Researcher: The target is the IS3 family transposase of Piscirickettsia salmonis: MCRIGRSVYRYQPKKQVADTKIKKVLTDLAKVHHRWGFDKMMAKIKQNYAWNHKRVYRVYCELVNPP

The starting minibinder is: SEAELEMIIIMKEIAESLLSFAEKMIKEAKSKKNISKKTKKKIKDLEKVVKKIKKKIKKAKSLKELRKLMRELMSAIGDIMAVDDLAEAEAANS

Predicted starting complex, target first:
């Protein structure tokens, strides 16, 4: 699959960069663990990251029920 | 369509996981001591909201209806998390 074209990089606030990383981690977990709900994903995330669970939950909701 | 039915099944599985998470948080919040009557009432009201949403999700027959109910459930969980913070602060100050 070809890469979709060259992106123009913009400075992003630190919070937005963290949300992007949270999204990638959740997506990667969902690929391996198809039947995990939020509580199991958060338990795994806590092993490697100090992200607040409410922040992770907000990103999770955007992934599973996008507008 | 067959695609819509498949998406409904997937969304109901996600909803069940979110309902389990909500019910767990409510149970933990109800077990806290030294919580104001106002906060206890809010926890009970949110429990009723979650129970009502659960029944509606089981009966949902369209993806449009289910997406709306999922937004309501996610909002309720956000409110539960806020009430849990309040309950924790009240318990710590007792």
């Amino acid at each position: 699959m070809c890469r979709i074209g060259r992106s123009v990089y913009r400075y992003q606030p630190k919070k937005q960069v963290a949300d992007t990383k949270i999204k990638k981690v959740l997506t990667d977990l969902a690929k391996v663990h198809h039947r995990w709900g939020f509580d199991k994903m958060m338990a795994k995330i806590k092993q490697n990251y100090a992200w607040n669970h409410k922040r992770v939950y907000r990103v999770y909701c955007e992934l599973v029920n996008p507008p | 369509s067959e695609a819509e039915l498949e998406m409904i099944i997937i969304m109901k599985e996600i909803a069940e996981s979110l309902l389990s998470f909500a019910e767990k948080m409510i149970k933990e919040a109800k077990s806290k001591k030294n919580i104001s009557k106002k906060t206890k009432k809010k926890i009970k009201d949110l429990e009723k909201v979650v129970k009502k949403i659960k029944k509606k999700i089981k009966k949902a027959k369209s993806l449009k209806e289910l997406r709306k109910l999922m937004r309501e459930l996610m909002s309720a969980i956000g409110d539960i998390m806020a009430v849990d913070d309040l309950a924790e602060a009240e318990a710590a100050n007792s």

Modeller: Every structure and every effect on binding described here is computed, not measured.

Researcher: Would L18M/M70D in the binder tighten or loosen its grip on the target?

Modeller: Loosen it, by prediction. Binder L18, on helix 1, rests against target Y57, while M70, on helix 3, only grazes target N65. The variant has no reliable pose, so contacts cannot explain the loss. The starting design remains the reference, on which further swaps are made.

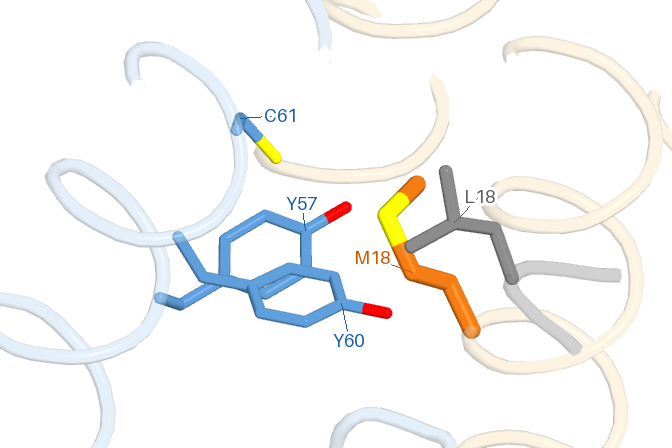
L18M beside target Y57, Y60 and C61, with the old side chain gray, the new one orange and target residues blue. Each close-up shows one of several predicted models, with close polar atoms joined by dashes; the text counts only contacts that most of the models share.

Researcher: How would I14H change the interaction?

Modeller: It is predicted to strengthen it greatly. On helix 1, I14 lies against target V64. Histidine instead meets target G37 and hydrogen-bonds to the backbone of W36 in the same loop, something isoleucine's side chain cannot do. Binder S17 also gains contact with target G37 and hydrogen bonds to D39, though binder M74 leaves target N65. A polar side chain here seems to anchor the helix to the loop. This becomes the reference.

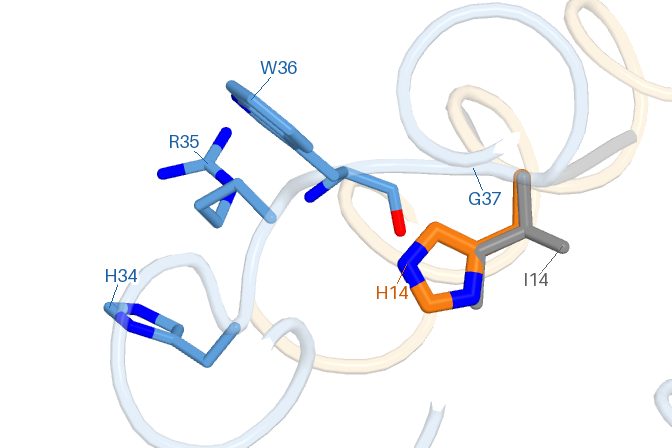
I14H near target H34, R35, W36 and G37, with the old binder laid onto the new pose.

Researcher: Does the E13D/M81F variant bind less or more avidly than the reference?

Modeller: Less avidly, as modelled. Binder D13 keeps the salt bridge to target R35. On helix 3, M81 lies across target K54, Y57 and R58, but the more rigid phenylalanine misses R58. Binder H14 also trades the loop for target Y60 and V64. Neither swap can be blamed alone, and neither is kept.

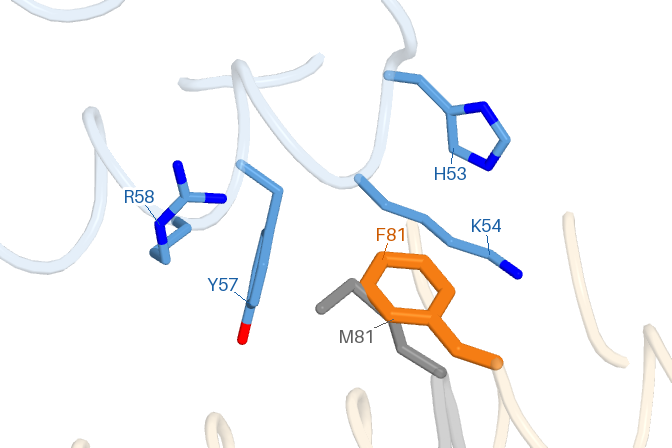
M81F with target H53, K54, Y57 and R58.

Researcher: Would S17T/F21H tighten or loosen the grip?

Modeller: Loosen it sharply, the prediction says. Binder S17 hydrogen-bonds to the target backbone at F38 and D39, and F21, a turn along helix 1, sits among target F38, H53 and Y57. No dependable pose emerges. Threonine's methyl might crowd the backbone, or histidine might be too polar for that aromatic patch.

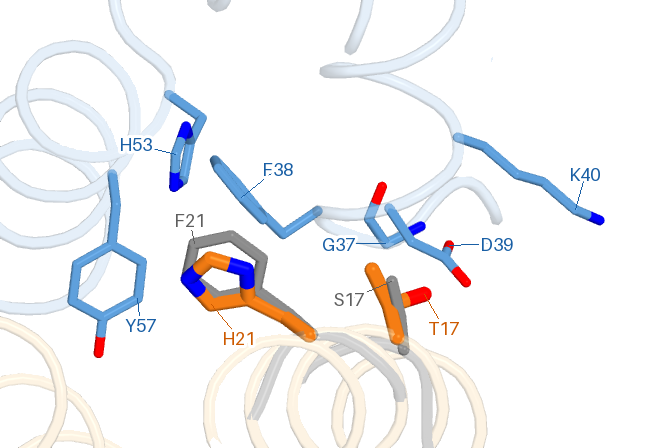
S17T/F21H laid onto the earlier pose, beside target G37, F38, D39, K40, H53 and Y57.

Researcher: What would F21R/E88G do to the interaction?

Modeller: It is expected to weaken it. Binder R21 forms a salt bridge with target D39 and still touches F38, but gives up H53 and Y57. Binder H14 leaves the loop, and G88 loses glutamate's faint contact with target K54. The new charge pair may not repay the lost aromatic packing, though the swaps are not separated.

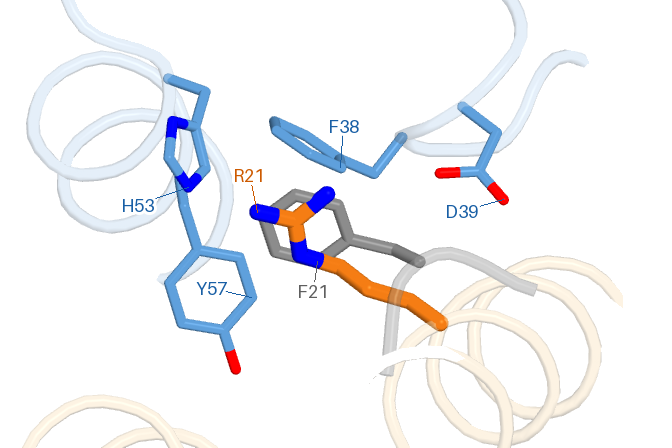
F21R among target F38, D39, H53 and Y57.

Researcher: Would M74F/E88A bind less or more avidly?

Modeller: Less avidly, by computation. Binder M74, on helix 3, nestles against target C61 and V64. Phenylalanine keeps both and spreads onto target Y57, Y60 and N65, but binder H14 loses target G37, and A88 has no lasting contact. Touching more of the target does not guarantee improvement, and the bulkier ring may subtly disturb the fit.

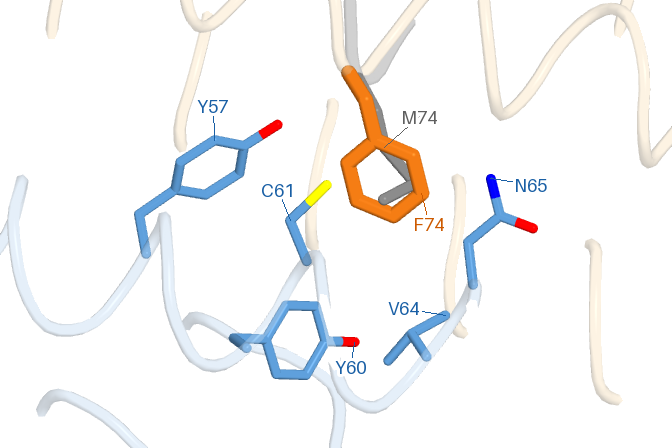
M74F against target Y57, Y60, C61, V64 and N65.

Researcher: Does V49I/I77L make the grip tighter or looser?

Modeller: Much looser, in the prediction. Binder V49, on helix 2, makes no sustained target contact, while I77, on helix 3, leans on target Y57. Both swaps are conservative, yet the variant cannot be placed with confidence. Altered packing within the binder or against Y57 is possible, but the cause is unresolved.

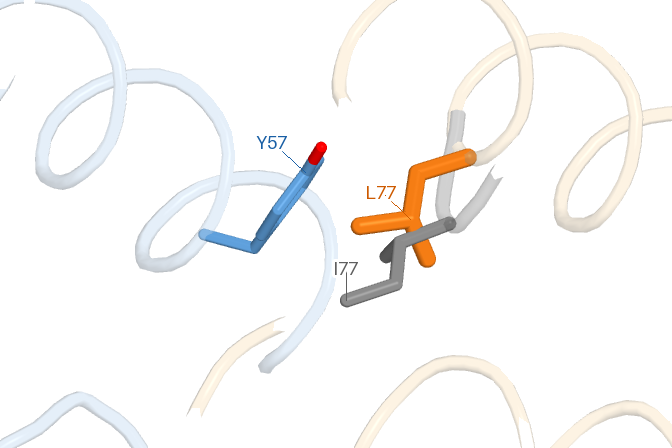
I77L next to target Y57.

Researcher: How would D85T alter the interaction?

Modeller: It would weaken it greatly, as modelled. Binder D85, on helix 3, forms a salt bridge with target K54, whereas threonine offers only a neutral hydrogen bond. Binder H14 also loses target G37, and binder M74 loses target V64. Since this step has a single swap, it suggests that negative charge beside K54 matters.

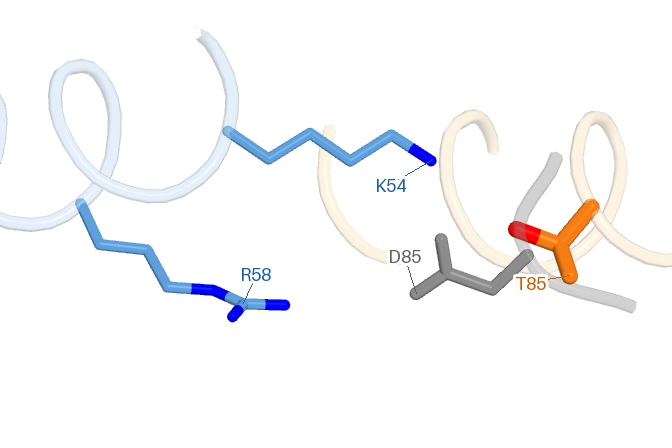
D85T with target K54 and R58.

Researcher: Is S17L/M74F a less or more avid binder than the reference?

Modeller: Far less avid, by prediction, and without a trustworthy pose. Leucine lacks the hydroxyl that lets binder S17 hydrogen-bond around target F38 and D39. M74F, facing target C61 and V64, still allowed a pose in an earlier step, so suspicion falls on S17L, although it is not isolated.

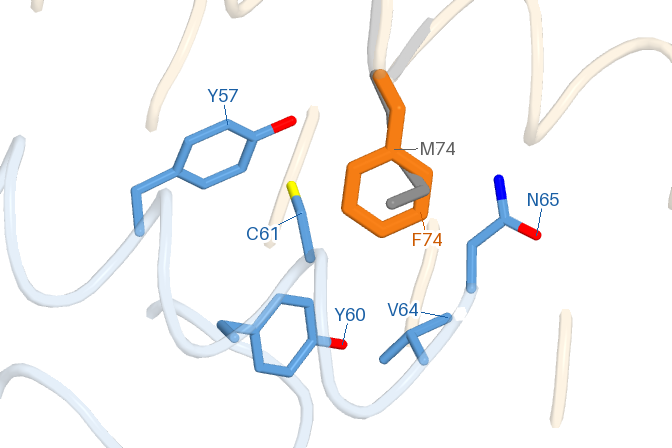
M74F laid onto the earlier pose, near target Y57, Y60, C61, V64 and N65.

Researcher: Would F21L tighten or loosen the hold?

Modeller: The computed hold loosens a great deal. Leucine retains target F38 but loses the H53 and Y57 contacts of binder F21. The binder shifts, with its H14 and S17 both leaving target G37. Hydrophobicity alone seems insufficient here, and an aromatic ring's reach and flat face probably help set the pose.

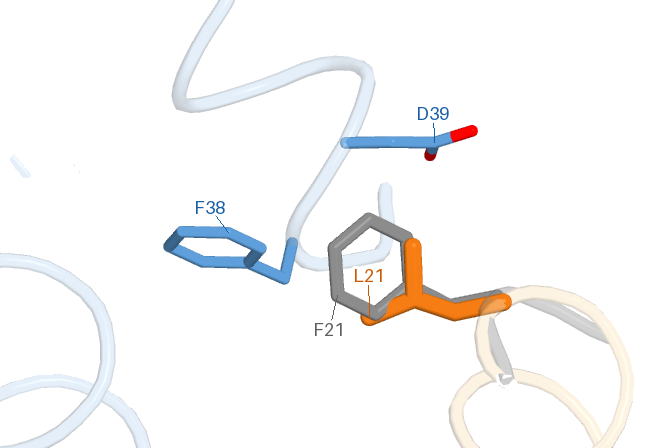
F21L beside target F38 and D39, with the old binder laid onto the new pose.

Researcher: How would E6Y/S17H affect the interaction?

Modeller: It is predicted to weaken it severely. Binder E6, on helix 1, has no regular partner in the reference, whereas S17 tucks against target G37. Histidine may be too large so close to the backbone, but with paired swaps and no credible pose, that remains an inference.

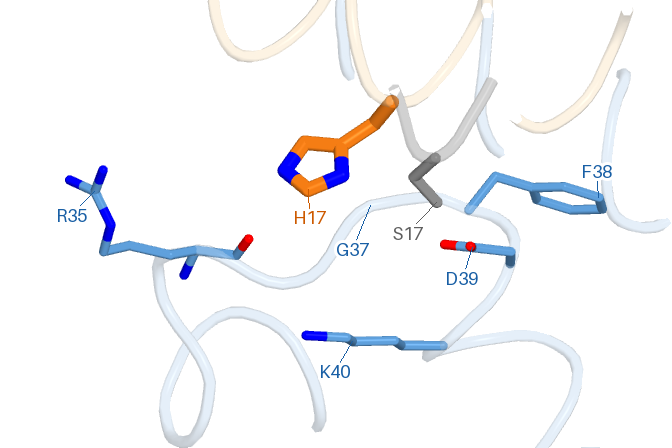
S17H with target R35, G37, F38, D39 and K40.

Researcher: Does the D84E variant bind less or more avidly?

Modeller: Far less avidly, in the prediction. Binder D84, on helix 3, lies against target K54 and forms a salt bridge with it. Glutamate hardly contacts that lysine, the pose moves, and binder H14 loses target W36 and G37. The charge is unchanged, so side-chain length appears to matter too.

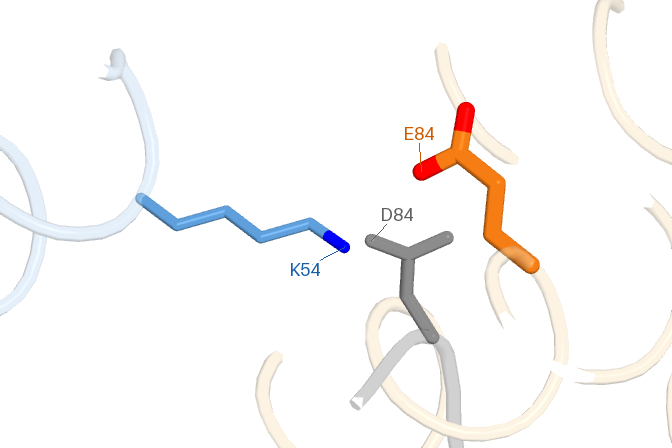
D84E beside target K54.

Researcher: Would H14Q/F21Y tighten or loosen the grip?

Modeller: Tighten it, as computed. Binder Q14 preserves histidine's hydrogen bond to the target's W36 backbone and adds bonds to the R35 backbone and Y60. Binder Y21 keeps the ring against target F38, H53 and Y57, and now hydrogen-bonds to the side chain and backbone of H53. Each swap seems to extend an existing role, so either could contribute. Both enter the reference.

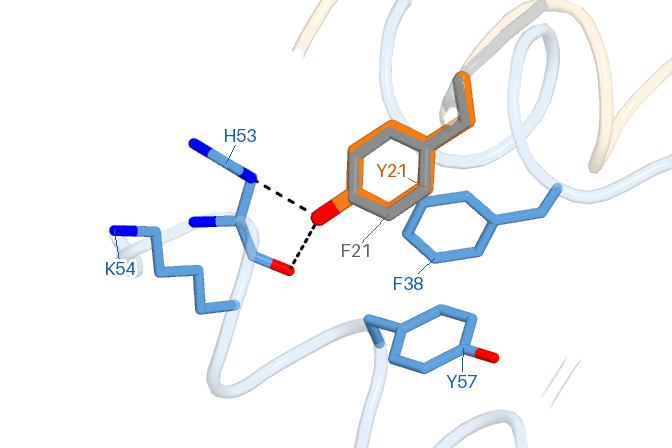
F21Y among target F38, H53, K54 and Y57.

Researcher: How would M74V/D84Q change the interaction?

Modeller: It is expected to weaken it. The shorter binder V74 loses methionine's packing against target C61 and V64. Binder Q84 replaces the salt bridge to target K54 with a hydrogen bond, and binder M81 loses target R58. Reduced reach, lost charge or both could be responsible, and the reference stays.

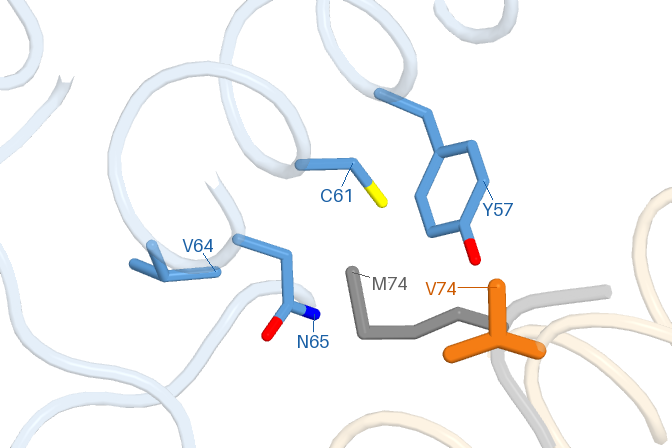
M74V with target Y57, C61, V64 and N65.

Researcher: Would R71I/M81Y bind less or more avidly than the reference?

Modeller: Much less avidly, by prediction. On helix 3, R71 merely brushes target N65, while M81 spans target K54, Y57 and R58. The variant's placement is too uncertain to read contacts from. Together with the step containing M81F, it hints that rings fit poorly here, though neither swap appears alone.

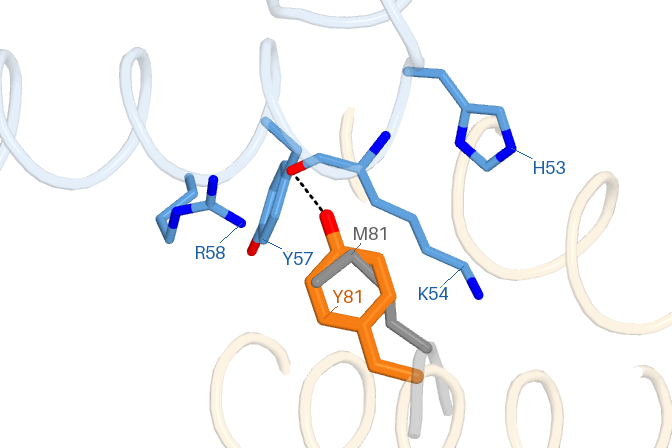
M81Y near target H53, K54, Y57 and R58.

Researcher: Does S17D/S20R tighten or loosen the grip?

Modeller: It tightens the modelled grip. Binder D17 extends serine's hydrogen bonding along the target backbone to cover G37, F38, D39 and K40. A target helix begins here, and aspartate is well suited to capping the free backbone NH groups at such a site. That may outweigh its nearness to the negative target D39.

Binder S20 scarcely reaches target D39, and R20 sits near the likewise positive target K40, with no evident benefit. Binder Q14 moves its backbone bonding from target R35 and W36 to H34. Binder Y21 loses its bond to the target's H53 backbone, but it and binder K24 gain packing against target D39. The credit cannot be divided, and both swaps are kept.

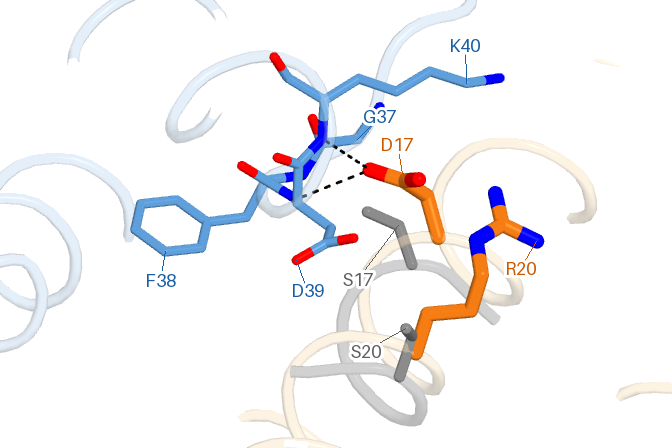
S17D/S20R beside target G37, F38, D39 and K40.

Researcher: Which design comes out best overall?

Modeller: The one carrying I14Q/S17D/S20R/F21Y, which has a confidently modelled interface and is predicted to bind far better than the start: SEAELEMIIIMKEQAEDLLRYAEKMIKEAKSKKNISKKTKKKIKDLEKVVKKIKKKIKKAKSLKELRKLMRELMSAIGDIMAVDDLAEAEAANS

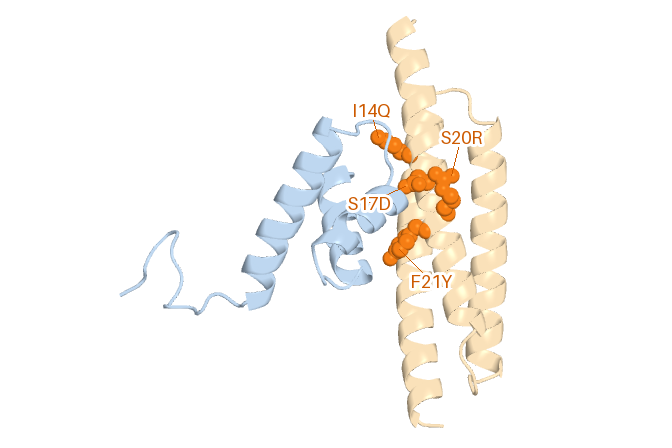
The whole final complex, with the target pale blue, the binder pale orange and side chains that differ from the start as orange spheres.

Researcher: What does this target want from a binder?

Modeller: On binder helix 1, the predictions favor polar side chains that engage the target backbone from H34 to K40: glutamine or histidine at 14, and a compact hydrogen-bonding residue, aspartate or serine, at 17. At 21 they favor tyrosine or phenylalanine against target F38, H53 and Y57. Around these, the final design has salt bridges from binder E6 and E13 to target R35, and from binder K24 to target D39.

On helix 3, they favor keeping the hydrophobic M74, I77 and M81 along the target helix bearing Y57, R58, C61 and V64, with the short, acidic D84 and D85 beside target K54.

The clearest things to avoid, because single swaps show them, are leucine at binder position 21, a longer acid at 84 and neutral threonine at 85. Paired swaps argue more tentatively against branched or bulky residues at 17, histidine or arginine at 21, valine at 74, leucine at 77, and aromatic rings at 74 or 81.